Interviewer: What surface does this antibody Fv cover?

Designer: A patch of helices and loops on a SnoaL-like domain protein, mixing basic and hydrophobic side chains. All structures and binding effects here are computed, not measured.

Interviewer: The target sequence is: MMVKEAENLENQENLELFCNEWLNAWTGNKPKNLIDFYADDTYYRDPANSEGINGCEHLLNYFEKLLKRNPNWKWELIELFPTEKGFNFKWKSTIPIGTEQIIEYGMDIVELEPSNKRKIKRNEVYFDRTQFFSTLKKKM

The starting Fv is: VH: QVQLQQSGAELMKPGASVKISCKATGYTIILFIMEWVKQRPGHGLEWIGEIVLYNGNTHYNEKFKGKATFTADKSSNTAYMQLSSLTSEDSAVYYCARVFDFMLGYYDYWGQGTSVTVSS VL: DIKMTQSPSSMYASLGERVTITCKASQDINKVVNWFQQKPGKSPKTLIYRSDNLADGVPSRFSGSGSGQDYSLTISSLEYEDMGIYYCLQPWVLPETFGSGTKLEIK

Computed backbone of the complex, before any changes:
């Protein structure tokens, strides 16, 4: 009981440390740092790429475009749920628009490479973009 | 309906500068990305670059760095492209086009084009 | 820069014929190819995005396909209004690059 609880807390803390390191790489225009968190044969999906992106070469191309357009988005880990293959987590995004900002919340599925748990094998991003567009429209 | 209305044709002398406007109606430009495209007879279409309107970031094709400059005026819902140090190579039709979706997107609306003629 | 090799450069076809236009990218572009139609004196109009998605208001006789480096635009049954120049675009890797165009004429 106590050993298993200590092991679960250590696993939680290790996953949170990894997640925070990875989230920091999403800010700025550093796509080569971000891609280093992904396995060579990774799968990635977000609302703009609902069919998914396979492999690091394609994913790097996407990150180069995405981070170049959006270098100042900030990402915070809110809550992390360990899973058998990695973790799911809730995030908060702070999106600067001129002198103001938009706050978005979303969730990711993250599966780690079994042979190297510092490499993401599968990453799926889910969030509702309606609030982003509504907020921009209202500020007009 | 979304519409991109560009400024009218320009007849220019070599060495001058010209500023092409692209006024959006039916949507707010701050929500999107604006692409700029050059078309010359016999040379097809060339991507000049883009402006990310909600943060002001600009990205240029290396061929047009120093030639083209993108700006926008949020109060008039208008994007601009300035071409400097005009030569006969700059004689073309120039288009603005909107990209829907700030993550990847695609060109969903085009302006009608602005013809620039540089006399030699 | 990614080169988009478009073929043919021009063609003649009869009303009702099936027409296929191709683009080959110099590297794999993950299906991120858009197709445009430009009628004389008009701005381009988007037909297809992301290889095989039909843009709003585009007739269903237009379709796109392809993956990796090889992409095509098909008109299943050519109509007179389909005359014009067709372009492919890859916006996947900067700088964005267009194919050289295909002029489609009806005989």
């Amino acid at each position: 009981m106590m050993v298993k609880e200590a092991e679960n807390l250590e696993n939680q803390e290790n996953l949170e440390l990894f997640c925070n390191e990875w989230l920091n790489a999403w800010t700025g225009n550093k796509p080569k740092n971000l891609i280093d968190f992904y396995a060579d044969d990774t799968y990635y999906r977000d609302p703009a790429n609902s069919e998914g992106i396979n492999g690091c070469e394609h994913l790097l191309n996407y990150f180069e475009k995405l981070l170049k357009r959006n270098p100042n988005w900030k990402w915070e880990l809110i809550e992390l749920f360990p899973t058998e293959k990695g973790f799911n987590f809730k995030w908060k995004s702070t999106i600067p628009i001129g002198t103001e900002q938009i706050i978005e919340y979303g969730m990711d599925i993250v599966e780690l490479e079994p042979s190297n748990k510092r490499k993401i094998k599968r990453n799926e991003v889910y969030f509702d973009r309606t609030q982003f567009f509504s907020t921009l429209k209202k500020k007009m | 309906q979304v519409q991109l209305q560009q400024s009218g044709a320009e007849l220019m002398k070599p060495g001058a500068s010209v500023k092409i406007s692209c006024k959006a109606t039916g949507y707010t430009i701050i929500l999107f990305i604006m692409e700029w495209v050059k078309q010359r007879p016999g040379h097809g279409l060339e991507w000049i670059g883009e402006i990310v309107l909600y943060n002001g970031n600009t990205h240029y094709n290396e061929k047009f760095k120093g030639k083209a400059t993108f700006t926008a005026d949020k109060s008039s819902n208008t994007a601009y492209m300035q071409l400097s140090s005009l030569t006969s190579e700059d004689s073309a039709v120039y288009y603005c086009a909107r990209v829907f979706d700030f993550m990847l997107g695609y060109y969903d609306y085009w302006g009608q084009g602005t013809s620039v003629t540089v006399s030699s | 820069d990614i080169k988009m090799t478009q073929s043919p450069s021009s063609m003649y076809a009869s009303l009702g014929e099936r027409v296929t236009i191709t683009c080959k990218a110099s590297q794999d572009i993950n299906k991120v190819v858009n197709w445009f139609q430009q009628k004389p004196g008009k701005s381009p109009k988007t037909l297809i995005y992301r290889s095989d998605n039909l843009a709003d208001g585009v007739p269903s006789r237009f379709s796109g396909s392809g993956s990796g480096q090889d992409y095509s635009l098909t008109i299943s049954s050519l109509e007179y209004e389909d005359m014009g120049i067709y372009y492919c675009l890859q916006p996947w890797v900067l700088p964005e690059t267009f194919g050289s165009g295909t002029k489609l004429e009806i005989k």

Numbering runs sequentially along each chain. Antibody residues are called heavy or light; the rest are the target's.

Do light leucine 94 to proline and light glutamate 96 to lysine weaken binding? The leucine grazes Lys68, and the glutamate forms a salt bridge with Lys65.

Designer: Yes, predicted binding is weaker. The proline makes no lasting contact, and the lysine sits near Arg69. Charge repulsion is a plausible cause, though the proline may contribute.

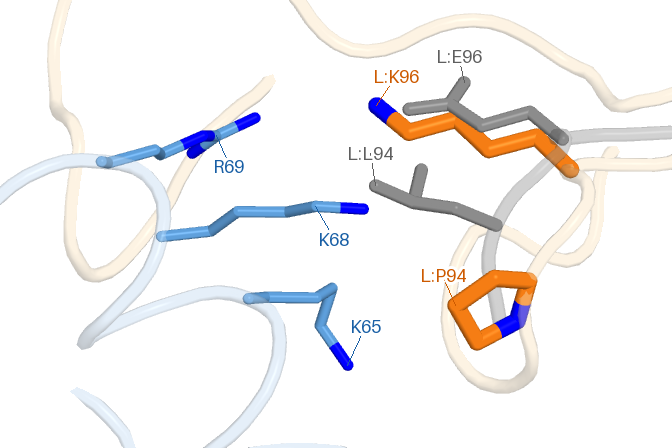
Light leucine 94 to proline and glutamate 96 to lysine, old side chains gray and new orange, with target Lys65, Lys68 and Arg69 blue. In every panel, a dashed line is a polar contact in that particular model; the text follows the consensus of the predictions, so the two can differ.

Interviewer: What happens with heavy phenylalanine 102 to leucine plus light glutamate 96 to tyrosine? The phenylalanine touches Trp73, Phe132 and Phe133; the glutamate pairs with Lys65.

Designer: Predicted binding stays put. The leucine keeps Phe132 and adds a backbone hydrogen bond to Asn70. The tyrosine lies against Lys65 and hydrogen-bonds to Arg69, perhaps offsetting the lost salt bridge. Only improvements carry forward, so the start remains the baseline.

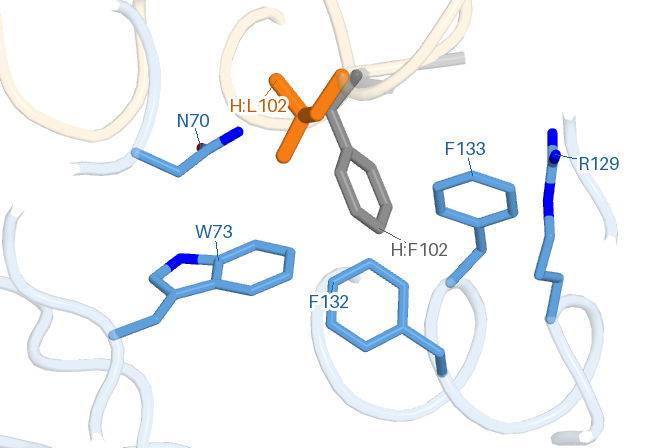
Heavy phenylalanine 102 to leucine, with Asn70, Trp73 and Phe132.

Interviewer: What consequence does light leucine 94 to phenylalanine have, at that glancing Lys68 contact?

Designer: Computed binding becomes stronger, making this the baseline. The ring rests against Lys65 and Lys68, probably covering their hydrocarbon stems better.

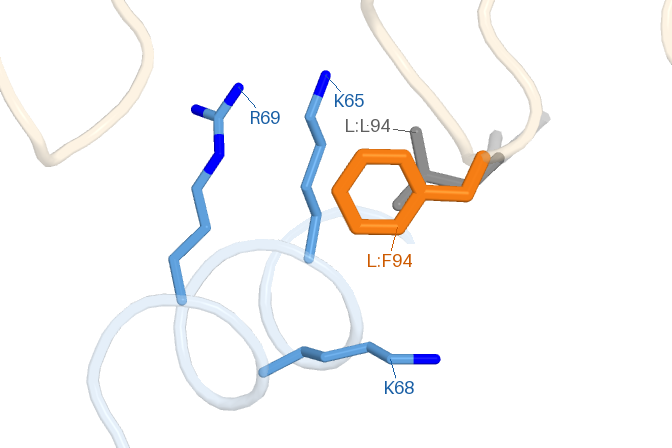
Light leucine 94 to phenylalanine, with Lys65 and Lys68.

Interviewer: Heavy Phe102 touches Trp73 and Phe132 here. Is mutating it to methionine likely to reinforce the interaction?

Designer: No, the prediction is unchanged. Methionine keeps both contacts and its backbone bonds to Asn70, so a ring seems unnecessary.

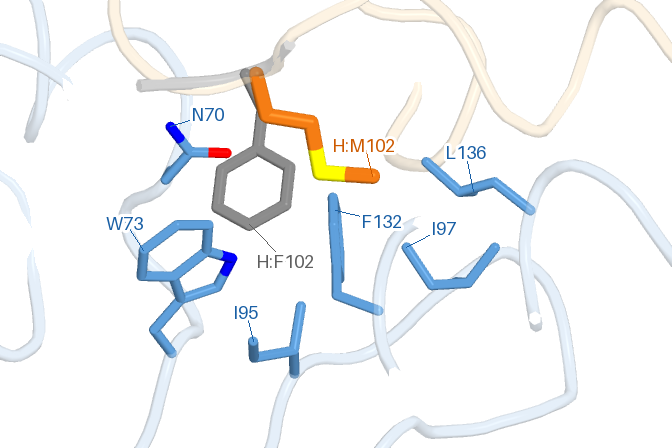
Heavy phenylalanine 102 to methionine, with Asn70, Trp73 and Phe132.

Interviewer: Does heavy phenylalanine 100 to alanine, at a contact with Phe133, make a weaker binder?

Designer: Not weaker, just equivalent, as modelled. The contact disappears, suggesting it contributes little here.

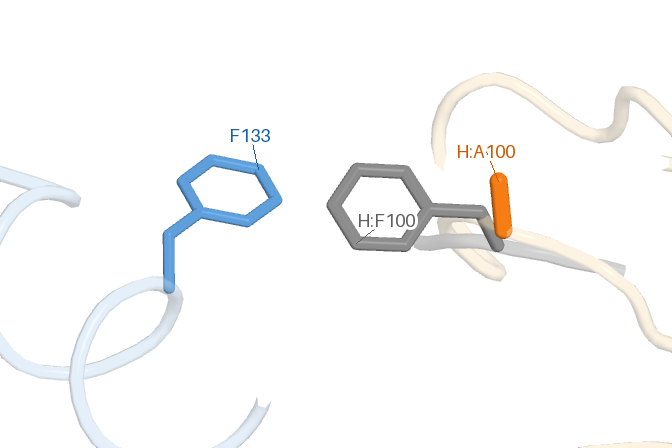
Heavy phenylalanine 100 to alanine, with Phe133.

Interviewer: What happens with heavy leucine 31 to aspartate and light tryptophan 92 to tyrosine? The leucine touches Ile97, Leu136 and Lys139; the tryptophan covers Ile53, His58, Asn61 and Tyr62.

Designer: Expected binding holds steady. The aspartate meets Gly98 and Lys139, while the tyrosine keeps only Ile53. The contacts don't explain why losing that packing is tolerated.

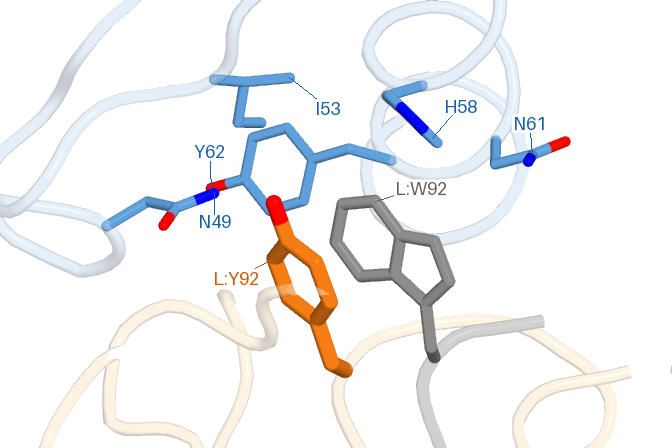
Light tryptophan 92 to tyrosine, with Ile53, His58, Asn61 and Tyr62.

Interviewer: What follows from heavy isoleucine 33 to tryptophan with light asparagine 30 to serine? The isoleucine leans on Arg69; the asparagine brushes Asn49, Gly52 and Ile53.

Designer: Predicted binding becomes far weaker. The tryptophan still meets Arg69, the serine has no stable partner, and light Phe94 loses Lys68. Crowding around Arg69 is plausible, but this round cannot separate the mutations.

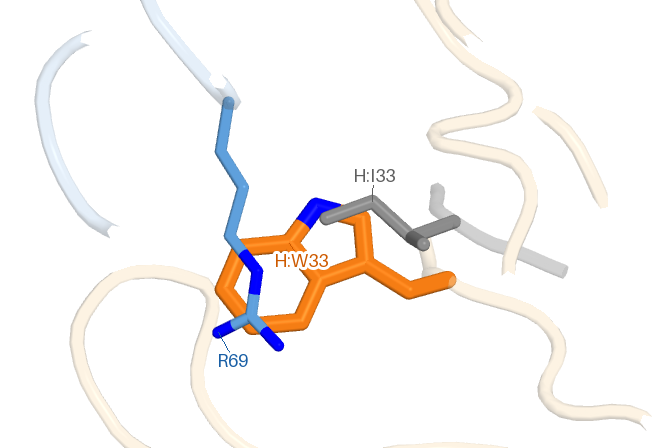
Heavy isoleucine 33 to tryptophan, with Arg69.

Interviewer: Would heavy phenylalanine 102 to leucine alone reinforce the interaction at Trp73 and Phe132?

Designer: No, it is predicted to stay as is. Like methionine, leucine keeps both contacts and adds the Asn70 bond, so several hydrophobic shapes apparently fit.

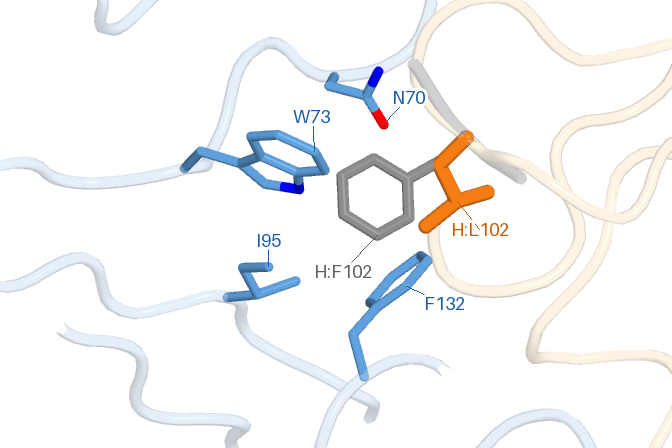
Heavy phenylalanine 102 to leucine, with Asn70, Trp73, Ile95 and Phe132.

Interviewer: Heavy Met103 touches Asp46, Ala48, Leu66 and Phe127. Does mutating it to leucine weaken binding?

Designer: Computed binding is equivalent. Leucine retains only Ala48, but hydrogen bonds from light Asp28 to His58 and light Arg50 to the Ala48 backbone may compensate.

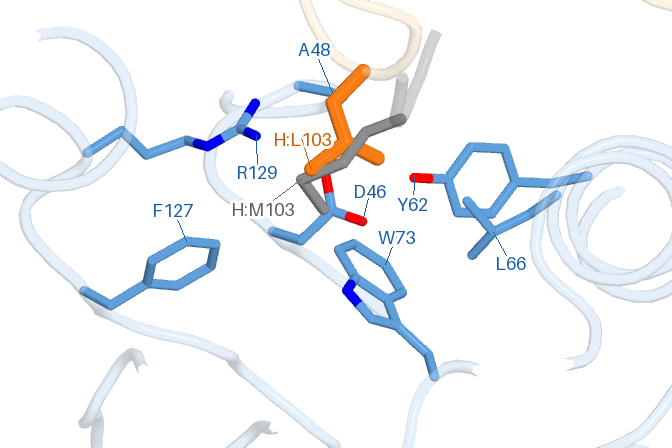
Heavy methionine 103 to leucine, with Asp46, Ala48, Leu66 and Phe127.

Interviewer: What happens with heavy leucine 104 to proline? The leucine touches Ala48, and its backbone bonds to Arg69.

Designer: Modelled binding stays put. Proline loses Ala48 but preserves the backbone bond, suggesting the side chain matters little.

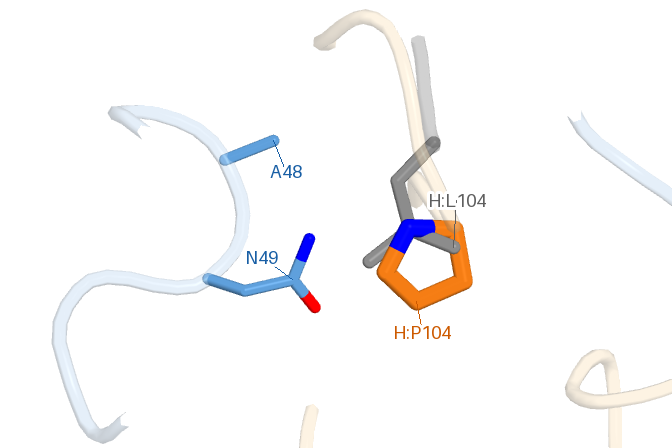
Heavy leucine 104 to proline, with Ala48 and Asn49.

Interviewer: What effect does light asparagine 30 to glutamine have? The asparagine only skims Asn49, Gly52 and Ile53.

Designer: Predicted binding strengthens, and the mutation joins light Phe94 in the baseline. Glutamine settles against His58, probably thanks to its extra length. Elsewhere, heavy Phe102 gains Leu66 and a backbone bond to Arg69.

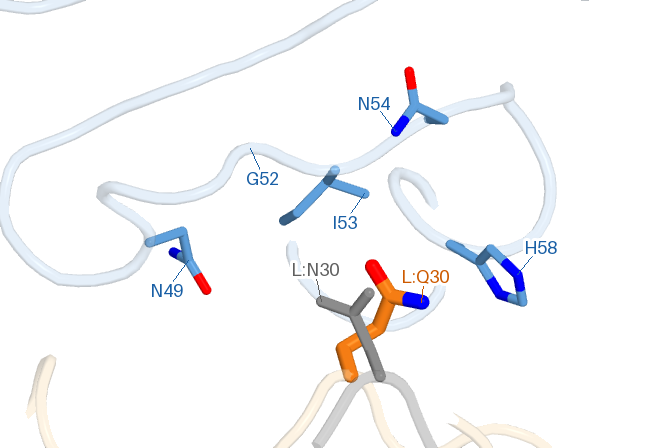
Light asparagine 30 to glutamine, with Asn49, Ile53 and His58.

Interviewer: Are heavy tyrosine 54 to phenylalanine and light tryptophan 92 to leucine likely to reinforce binding? The tyrosine hydrogen-bonds to Asn70 and touches Ile95 and Ile97; the tryptophan meets Asn61 and Tyr62.

Designer: No, little change is expected. Phenylalanine keeps those neighbours without the bond, and leucine keeps Asn61. A new bond from light Gln30 to the His58 backbone may balance the losses.

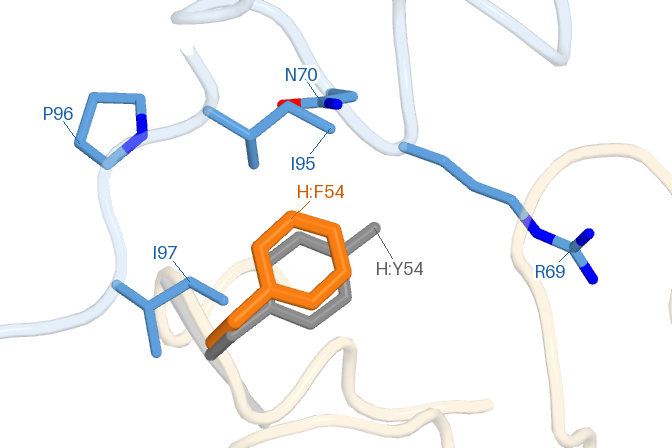
Heavy tyrosine 54 to phenylalanine, with Asn70, Ile95 and Ile97.

Interviewer: Starting from those same contacts, does heavy tyrosine 54 to tryptophan weaken binding?

Designer: Not weaker, just equivalent in the prediction. Tryptophan bonds to Asn70 and touches Ile97, apparently doing much the same job.

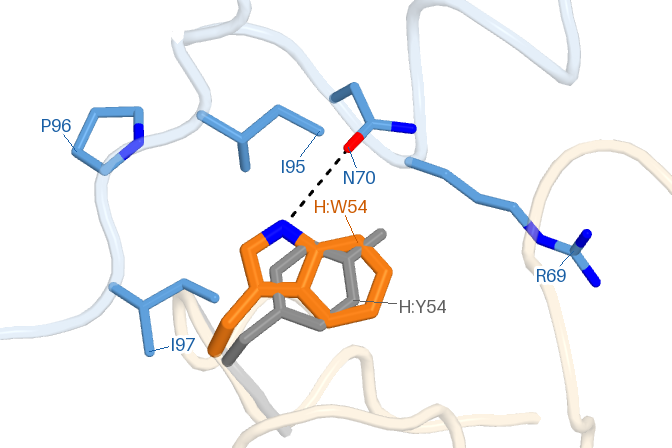
Heavy tyrosine 54 to tryptophan, with Asn70 and Ile97.

Interviewer: What happens with light arginine 50 to leucine and light valine 93 to asparagine? The arginine hydrogen-bonds to Asn49 and the Ala48 backbone; the valine rests on Asn61.

Designer: Computed binding drops sharply. Leucine scarcely reaches Ala48, and asparagine only grazes Asn61. Losing arginine's hydrogen bonds may be responsible, but neither mutation is isolated.

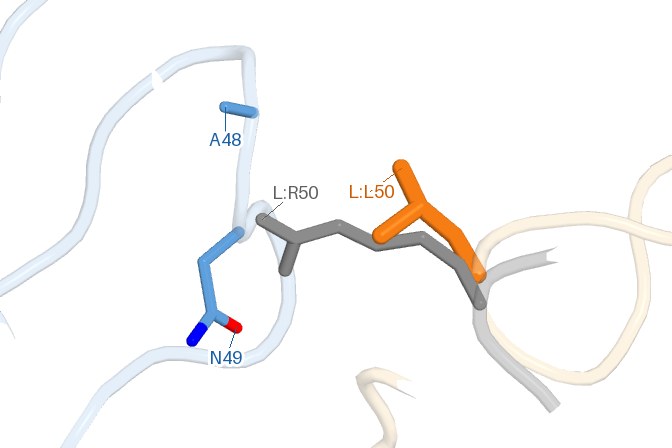
Light arginine 50 to leucine, with Ala48 and Asn49.

Interviewer: What consequence do heavy leucine 31 to tyrosine and heavy glycine 105 to glutamine have? The leucine touches Ile97, Leu136, Lys139 and Met140; the glycine has no regular partner.

Designer: Predicted binding becomes stronger, and both enter the baseline. Tyrosine lies against Ile97, Gly98, Glu100 and Lys139 and hydrogen-bonds to Thr99. Glutamine bonds to Lys65 and Arg69. Backbone bonds also link heavy Thr28 to Lys139 and heavy Ile30 to Gly98. The added polar contacts probably help, though either mutation could dominate.

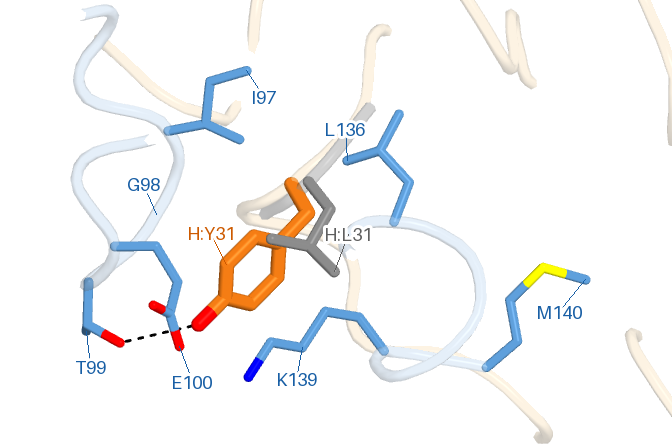
Heavy leucine 31 to tyrosine, with Ile97, Gly98, Thr99 and Lys139.

Interviewer: Heavy Phe100 now touches Phe133, Leu136, Lys137 and Met140. Would mutating it to tryptophan reinforce the interaction?

Designer: No, modelled binding is about the same. Tryptophan keeps all but Lys137, so extra bulk seems to add nothing.

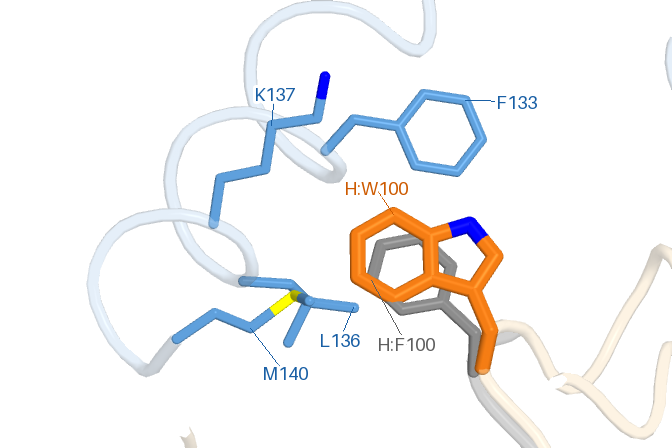
Heavy phenylalanine 100 to tryptophan, with Phe133, Leu136, Lys137 and Met140.

Interviewer: Does heavy leucine 104 to isoleucine weaken binding? The leucine now just brushes Arg129 and Phe133.

Designer: It is predicted to be equivalent. Isoleucine touches both just as lightly, which probably explains it.

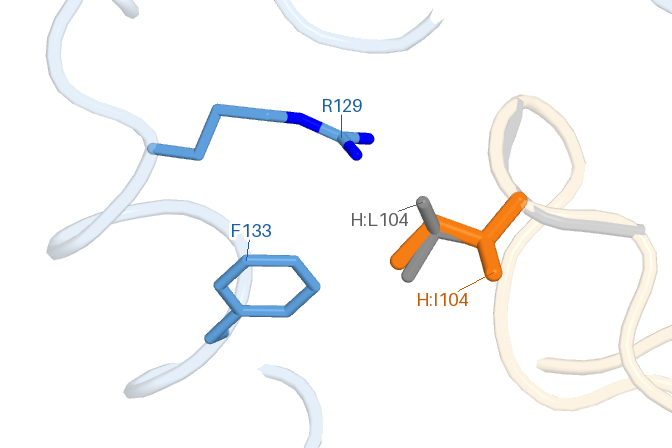
Heavy leucine 104 to isoleucine, with Arg129 and Phe133.

Interviewer: Which design comes out best?

Designer: The one carrying light Phe94, light Gln30, heavy Tyr31 and heavy Gln105, predicted to bind far better than the start. Its sequence is: VH: QVQLQQSGAELMKPGASVKISCKATGYTIIYFIMEWVKQRPGHGLEWIGEIVLYNGNTHYNEKFKGKATFTADKSSNTAYMQLSSLTSEDSAVYYCARVFDFMLQYYDYWGQGTSVTVSS VL: DIKMTQSPSSMYASLGERVTITCKASQDIQKVVNWFQQKPGKSPKTLIYRSDNLADGVPSRFSGSGSGQDYSLTISSLEYEDMGIYYCLQPWVFPETFGSGTKLEIK

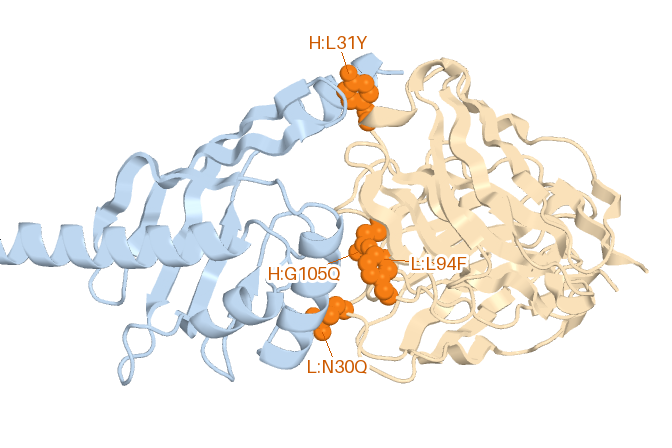
The final complex, target pale blue and binder pale orange, with mutated side chains as orange spheres.

Interviewer: So what does this target want from a binder?

Designer: The predictions favor acidic and polar partners for its basic residues: heavy Glu35 and Glu50 at Arg69, heavy Asp101 at Arg129, and light Glu96 at Lys65 and Arg69. They reward an aromatic ring at light 94, glutamine's reach at light 30, and the hydrogen-bonding pair of heavy Tyr31 and Gln105. Heavy 102 accepts several hydrophobic side chains and heavy 54 several aromatics, while the mutations at heavy 100, 103 and 104 bring no gain.

They disfavor lysine at light 96, bulk at heavy 33 and losing light Arg50. Each of those warnings comes from a paired mutation, so light Pro94, Ser30 and Asn93 remain suspect too.